Reshaping a minibinder for a bacterial SCP2 domain-containing protein

The starting design is a helical minibinder of 68 residues that rests its first two helices against a largely helical patch of a bacterial SCP2 domain-containing protein. All structures and binding effects here are predictions and may be mistaken.

Target sequence: MAVDIQKLFNEEVPSKIAKNPDGAKAIGGKYQFDITGEGGGQWFLDLNAASAQAGNPGGADVTITISSTDFQKLYENPQANGMQLYFAGKLKFVGNQMLAMKLNKLFEL

Starting binder sequence: MSLKEFVRLVKEGIKRAVKQGRDEEEVKRRLENILEMFKENLDDPEYREAYEELKSLEELIKELYRSQ

The two are predicted to dock like this:
């Protein structure tokens, strides 16, 4: 079942952060998500401050770029599919790639 | 995820990229980015061990492209 990327980032992620701000701060980091294509968008997560917003305010520790179609595969299984997408050139990281390894924890809040 | 599991996933990602015909230089560059990330933590023995395992994948890339 495909994930609704707009709902995920606009509603579910902020709600998870609000319900567990200490969990978000334990993950830490500032993440810029640039999801291209149909249904995509830009989102900035400051897990140090337990906050989320749409757009690109700048200042991210890591910027993650992926198409909406490939994001579906990433979201299904971030650990199994992440490096596969990365080496295929479909998932790009700029900045602190070690923070990107914590994405599954973000979605498990 | 453990650093050993991360190294395994990197290795599998490389193998798939080679099989899919990705440019050798691009695969090497992506591995180098990961290696640079680990260089900042080599005072931690687990990171140092993972770095050495990841570094060994440079030779794997050469062998995989040589055997195509």
């Amino acid at each position: 079942m495909a994930v609704d990327i707009q709902k995920l980032f606009n509603e579910e992620v902020p709600s998870k952060i609000a319900k567990n701000p200490d969990g978000a701060k334990a993950i830490g980091g500032k993440y810029q998500f640039d999801i291209t294509g149909e249904g995509g968008g830009q989102w900035f997560l400051d897990l140090n401050a337990a906050s989320a917003q749409a757009g690109n305010p700048g200042g991210a520790d890591v910027t993650i770029t992926i198409s909406s179609t490939d994001f579906q595969k990433l979201y299904e299984n971030p650990q199994a599919n992440g490096m596969q997408l990365y080496f295929a050139g479909k998932l790009k990281f700029v900045g602190n790639q070690m923070l990107a390894m914590k994405l599954n924890k973000l979605f498990e809040l | 995820m453990s650093l050993k599991e991360f190294v395994r996933l990197v290795k599998e990602g490389i193998k798939r990229a080679v099989k899919q015909g990705r440019d050798e230089e691009e695969v090497k560059r992506r591995l180098e980015n990961i290696l640079e990330m680990f260089k900042e933590n080599l005072d931690d023995p687990e990171y140092r061990e993972a770095y050495e395992e990841l570094k060994s994948l440079e030779e794997l890339i050469k062998e995989l492209y040589r055997s195509q």

The binder's Val10, Ile14, Ala17, Val27, Arg30, Leu31 and Ile34 surround the target's Phe87. Nearby, its Phe6 meets the target's Met83 and Met101, while its Arg16 and Arg30 hydrogen-bond to the target's Gln84 and Tyr86, respectively. Throughout, residues numbered up to 68 are the binder's, and higher numbers are the target's. Each variant is built from and compared with the reference, the best design so far.

1. What happens with methionine in place of Leu9, asparagine in place of Ile14, glycine in place of Arg16 and arginine in place of Gln20? Leu9 touches Gln79 and Met83, Ile14 touches Phe87, Arg16 bonds to Gln84, and Gln20 grazes Ala88. The variant is expected to be a much weaker binder and has no reliable placement on the target. A polar amide beside Phe87 and a helix-loosening glycine are both plausible causes.

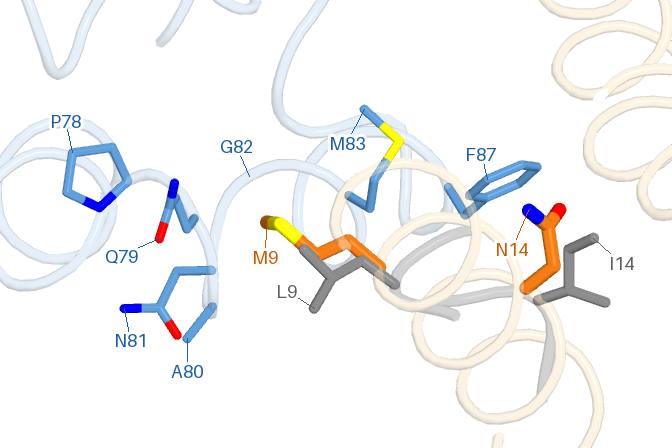
Methionine in place of Leu9 and asparagine in place of Ile14, overlaid on the reference pose near Gln79, Met83 and Phe87, with old side chains gray, new ones orange and target residues blue. Only one of the repeated predictions is pictured each time, with dashes for its possible hydrogen bonds; the text counts only contacts that most of the models share.

2. How does the binder take lysine in place of both Val10 and Arg16, leucine in place of Ala17 and methionine in place of Tyr47? Val10 contacts Met83 and Phe87, Arg16 bonds to Gln84, Ala17 meets Phe87, and Tyr47 has no lasting contact. The result is a large predicted loss, with the pose left uncertain. Lys10 may bury a charge among nonpolar groups, and Leu17 may crowd Phe87.

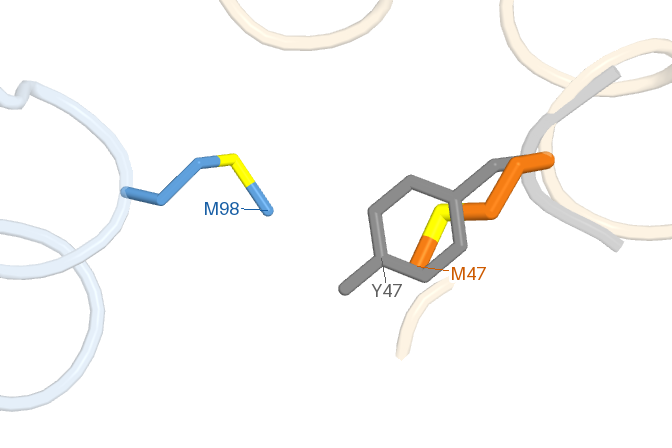
Methionine in place of Tyr47, overlaid on the reference pose near Met98.

3. What follows from asparagine in place of Val10 and alanine in place of Ile34? Both old residues touch Phe87, with Val10 also reaching Met83 and Ile34 reaching Tyr86. The pair is computed to be highly unfavorable, and no dependable complex emerges. Making one side of the Phe87 pocket polar while shrinking another probably leaves the ring poorly covered.

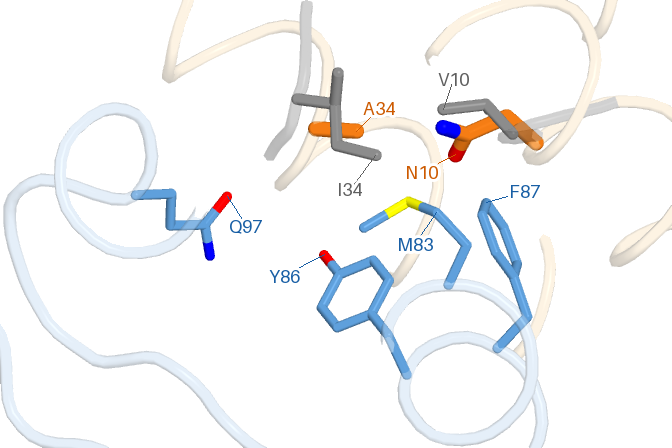
Asparagine in place of Val10 and alanine in place of Ile34, with Met83, Tyr86 and Phe87.

4. What about tryptophan in place of Arg22, methionine in place of Val27, threonine in place of Asn33 and isoleucine in place of Tyr47? Arg22, in the loop after the first helix, lies against Ala88, and Val27 against Phe87. Asn33 skims Tyr86 and Gln97, while Tyr47 makes no regular contact. The set is predicted to be strongly deleterious. Without a trustworthy pose, extra bulk near Phe87 and Ala88 is only a guess at the cause.

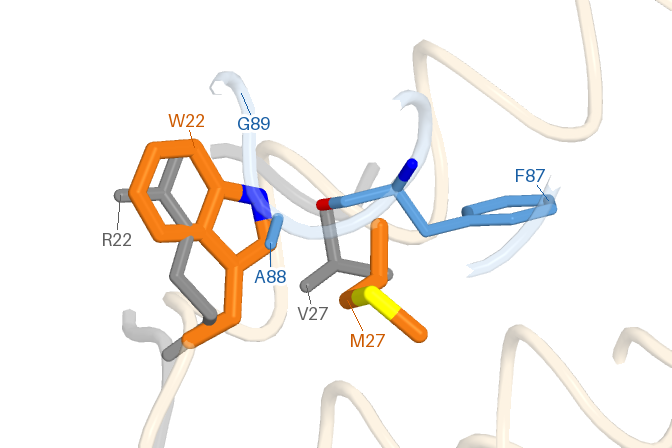
Tryptophan in place of Arg22 and methionine in place of Val27, with Phe87, Ala88 and Gly89.

5. What is the effect of isoleucine in place of Phe6, which touches Met83 and Met101, together with valine in place of Arg22, which touches Ala88? The combination is predicted to be neutral. Ile6 falls away from the target, but Val22 keeps Ala88, Arg30 gains a hydrogen bond to the Phe87 backbone, and Ile34 reaches Met83. These changes may cancel.

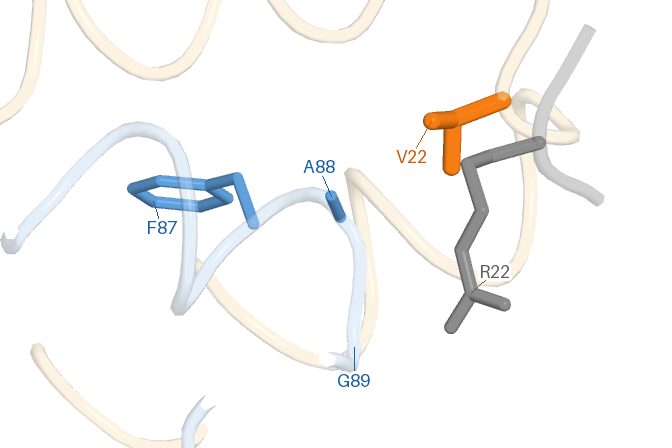
Valine in place of Arg22, with Phe87, Ala88 and Gly89.

6. How does the design fare with isoleucine in place of Phe6, alanine in place of both Val10 and Glu40, and valine in place of Arg16? Phe6 spans Met83 and Met101, Val10 spans Met83 and Phe87, Arg16 bonds to Gln84, and Glu40 has no stable partner. Predicted binding is essentially unchanged. Ile6 keeps only Met101, Ala10 keeps both neighbors, and Val16 touches Gln84 without bonding. Val27 leaves Phe87 as Ile34 gains Met83. A smaller nonpolar residue seems acceptable at position 10, and the Arg16 bond looks dispensable.

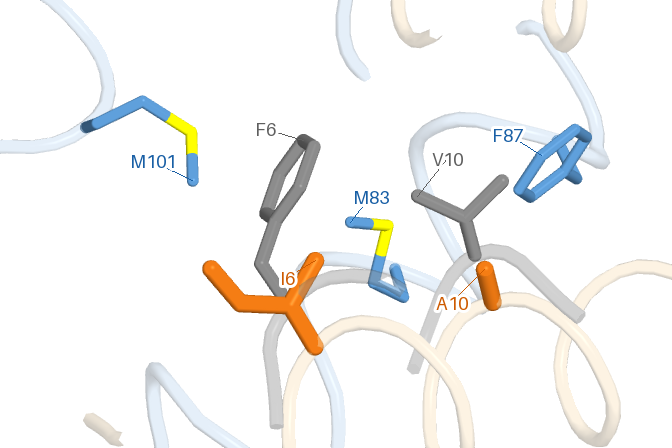
Alanine in place of Val10 and isoleucine in place of Phe6, with Met83, Phe87 and Met101.

7. What comes of glutamine in place of Met1, tyrosine in place of Phe6, proline in place of Asn33 and valine in place of Met37? Met1 touches Gln79, Phe6 touches Met83 and Met101, Asn33 brushes Tyr86 and Gln97, and Met37 meets Gln97 and Met98. This variant is expected to be a stronger binder and becomes the reference. Gln1 only grazes Gln79, Tyr6 keeps both methionines, Pro33 settles against Gln97, and Val37 adds Met101, which Phe38 now reaches too. Gln20 takes over the Gln84 bond from Arg16, and Leu9 leaves Met83. Compact residues may let the second helix fit more closely, though no single substitution can be credited.

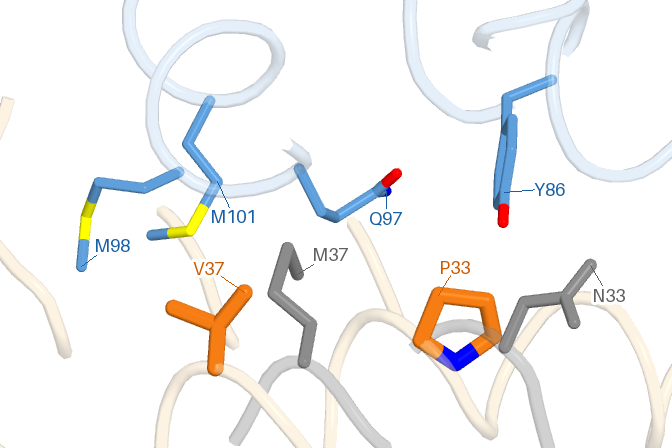
Valine in place of Met37 and proline in place of Asn33, with Tyr86, Gln97, Met98 and Met101.

8. What happens with leucine in place of Tyr6, valine in place of Ala17, serine in place of Pro33 and arginine in place of Phe38? Tyr6 contacts Met83 and Met101, Ala17 contacts Phe87, Pro33 contacts Gln97, and Phe38 contacts Met101. A large loss is predicted. Val17 spreads across Gln84, Phe87 and Ala88, but Leu6, Ser33 and Arg38 hardly reach the target, and Leu31 loses Phe87. Removing two rings from Met101 may be costly, and Val17 may push Phe87 out of position.

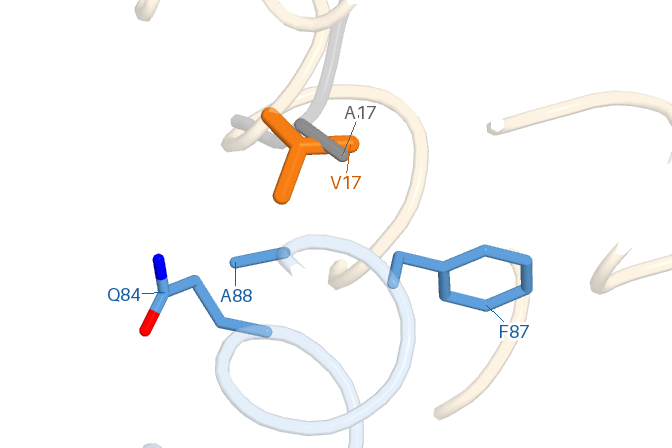
Valine in place of Ala17, with Gln84, Phe87 and Ala88.

9. What does leucine do in place of Pro33, which sits against Gln97? The substitution is computed to be unfavorable. Leu33 loses Gln97 and only skims Tyr86, while Gln20 loses its Gln84 bond and Leu9 regains Met83. Proline's compact ring, or the way it shapes the helix, probably suits this spot better than a branched nonpolar chain.

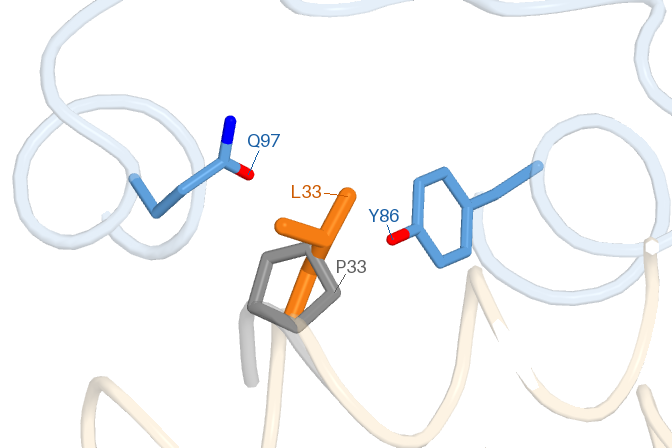
Leucine in place of Pro33, with Tyr86 and Gln97.

10. Does it matter if isoleucine stands in place of Val27, which now only grazes Phe87? The change is predicted to be neutral. Ile27 makes fuller contact with the ring, but an extra methylene may add little where the ring is already well covered.

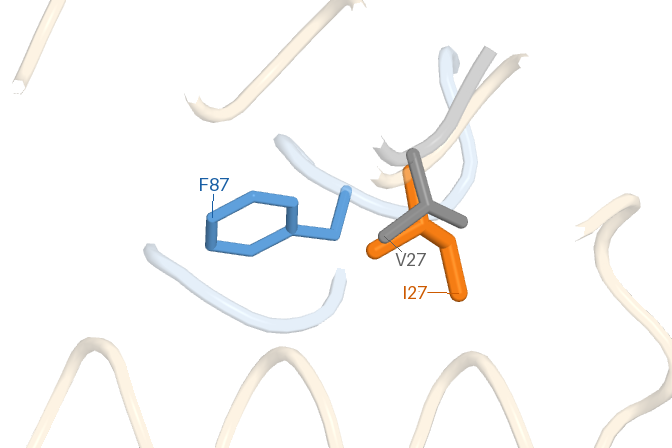
Isoleucine in place of Val27, with Phe87.

11. How does lysine serve in place of Arg16, which now touches Gln84 without bonding to it? The variant is expected to bind about as well as the reference. Lys16 keeps the contact and adds a hydrogen bond to Gln84. Such a bond likely competes with water and so yields little.

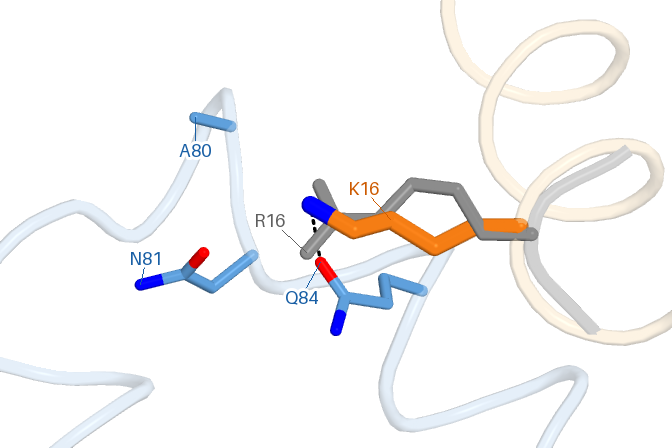
Lysine in place of Arg16, with Ala80, Asn81 and Gln84.

12. What about proline in place of Leu3, which has no lasting target contact, and valine in place of Arg16, which lies against Gln84? The pair is predicted to be beneficial and is carried into the new reference. Pro3 stays off the target, Val16 keeps Gln84, and Gln1 gains a hydrogen bond to Asn104. Gln20's bond to Gln84, Arg22's bond to the Phe87 backbone and Ile34's contact with Tyr86 all disappear. Proline may steady the start of the helix, and valine may offer similar contact with less flexibility, but their shares cannot be separated.

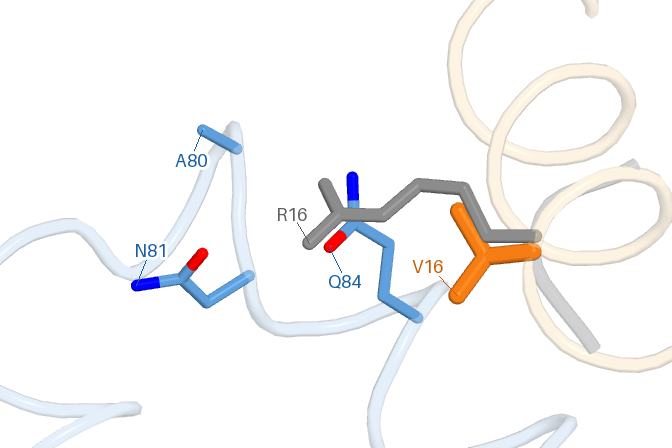
Valine in place of Arg16, with Ala80, Asn81 and Gln84.

13. What results from isoleucine in place of Leu9, which touches Gln79, and aspartate in place of Asn41, which brushes Met98? The variant is computed to be highly unfavorable. Ile9 keeps Gln79 and, like Ile34, gains Met83, while Asp41 leaves the target. Hydrogen bonds from Gln1 to Asn104 and from Glu5 to Gln79 are lost, with Gln1 moving against Gln79. Isoleucine's branching near the backbone may shift the first helix, or a charge may sit poorly near Met98.

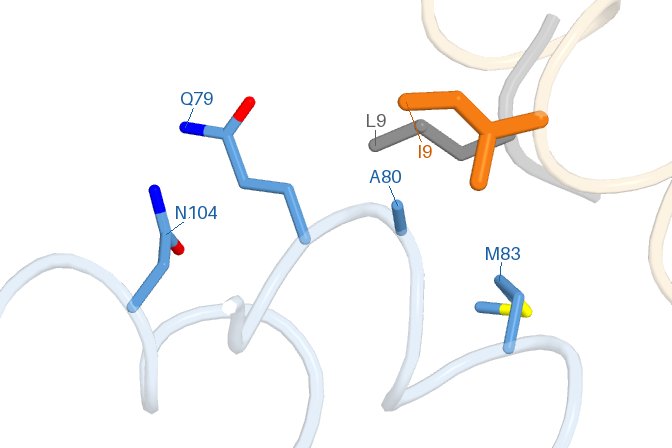
Isoleucine in place of Leu9, with Gln79, Met83 and Asn104.

14. How do threonine in place of Val10 and isoleucine in place of Phe38 work out? Val10 contacts Met83 and Phe87, and Phe38 contacts Met101. The variant is expected to be a far weaker binder. Thr10 keeps only Phe87, Ile38 no longer reaches the target, and the Gln1 and Glu5 bonds again vanish. Threonine is close to valine in shape, so its hydroxyl is a suspect, as is the loss of the Phe38 ring.

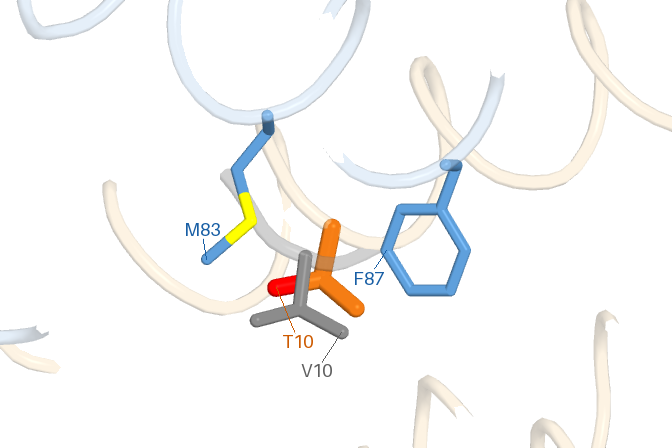
Threonine in place of Val10, with Met83 and Phe87.

15. What follows from valine in place of Arg22, beside Ala88, and glutamine in place of Pro33, beside Gln97? Together they are predicted to be neutral. Val22 keeps Ala88, and Gln33 trades Gln97 for a hydrogen bond to Tyr86. Arg30 moves a bond from the backbone of Tyr86 to that of Phe87, Ile34 regains Tyr86, and Glu5 loses its Gln79 bond. Gains and losses may balance.

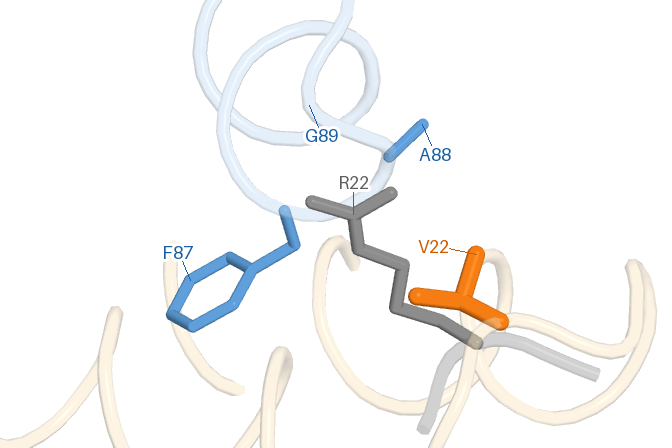
Valine in place of Arg22, with Phe87, Ala88 and Gly89.

16. What does arginine do in place of Lys11, which has no regular target partner? No appreciable change is predicted. Arg11 also stays clear of the target, although Ile34 loses Phe87. Keeping the same charge away from the interface would be expected to matter little.

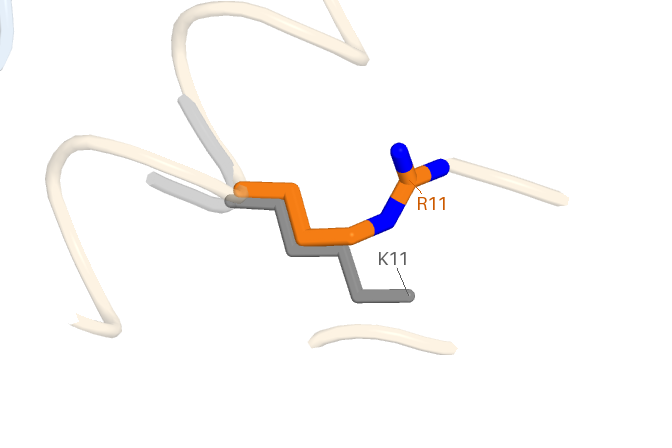
Arginine in place of Lys11, with no target residue near enough to show.

17. What happens with leucine in place of Val10, serine in place of Val27, isoleucine in place of Val37 and aspartate in place of Tyr47? Val10 touches Met83 and Phe87, Val27 touches Phe87, Val37 meets Gln97, Met98 and Met101, and Tyr47 grazes Met98. The set is predicted to be severely deleterious, and its placement is unresolved. Larger residues may crowd two snug sites, while serine and aspartate bring polarity to nonpolar neighbors.

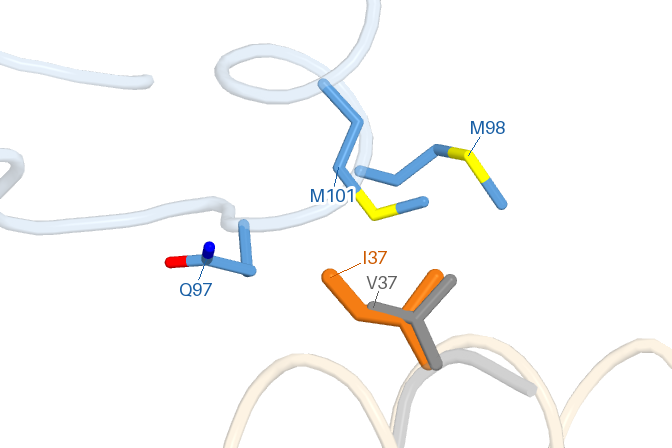
Isoleucine in place of Val37, overlaid on the reference pose near Gln97, Met98 and Met101.

18. What does valine alone do in place of Arg22, which rests against Ala88? It brings a predicted gain and is kept. Val22 holds Ala88, Arg30 again shifts a bond from the Tyr86 backbone to the Phe87 backbone, and Tyr47 closes on Met98. A short nonpolar residue probably suits Ala88 and leaves the Phe87 backbone available to Arg30. By comparison, Gln33 appears to cancel this benefit in variant 15, and Ile6 may do likewise in variant 5.

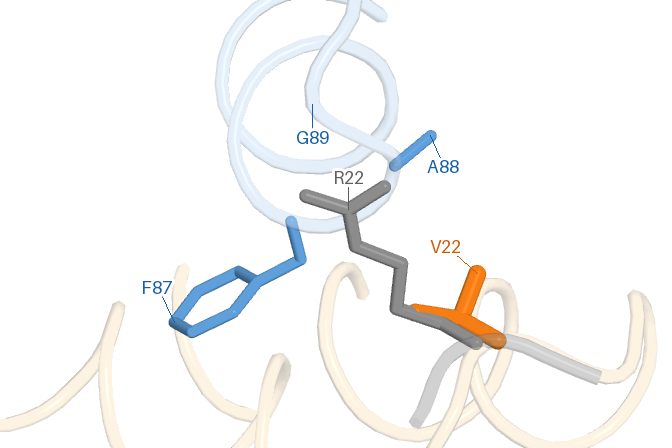
Valine in place of Arg22, with Phe87, Ala88 and Gly89.

Variant 18 is the best design overall. It combines the substitutions of variants 7, 12 and 18, has a confidently modelled interface, and is expected to be a much stronger binder than the start.

Final binder sequence: QSPKEYVRLVKEGIKVAVKQGVDEEEVKRRLEPILEVFKENLDDPEYREAYEELKSLEELIKELYRSQ

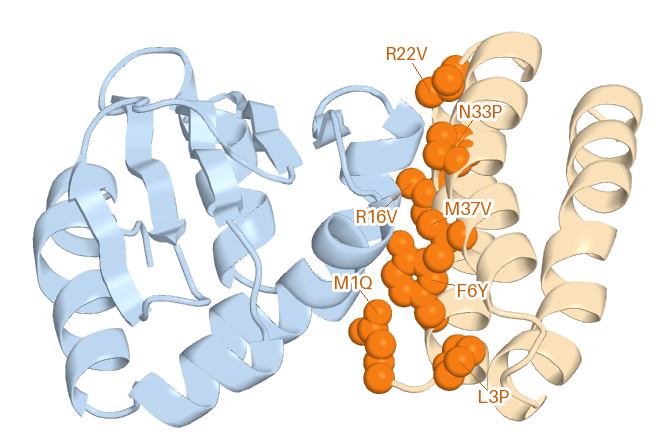
The final complex, with the target pale blue, the binder pale orange and side chains that differ from the start as orange spheres.

The predictions favor a close, nonpolar enclosure for the target's Phe87, built from the binder's Val10, Ile14, Ala17 and Leu31, with Arg30 bonding to the backbone of Tyr86 and Phe87. Position 10 seems to need a small nonpolar residue, and position 17 is best left small. The target's Met83, Met98 and Met101 appear well served by an aromatic ring at position 6 and a compact valine at 37, with Tyr47 alongside.

Around the rim, the predictions favor valine at 22 against Ala88 and proline at 33 against Gln97. Valine suffices at 16, where a hydrogen bond to Gln84 shows no benefit. The best design also keeps Leu9 against Gln79 and bonds from Gln1 to Asn104 and from Glu5 to Gln79.

They argue against polar or charged replacements around Phe87 and the methionines, added bulk at positions 10 and 17, and removal of the Phe38 ring. These warnings are tentative, since each comes from variants carrying several substitutions.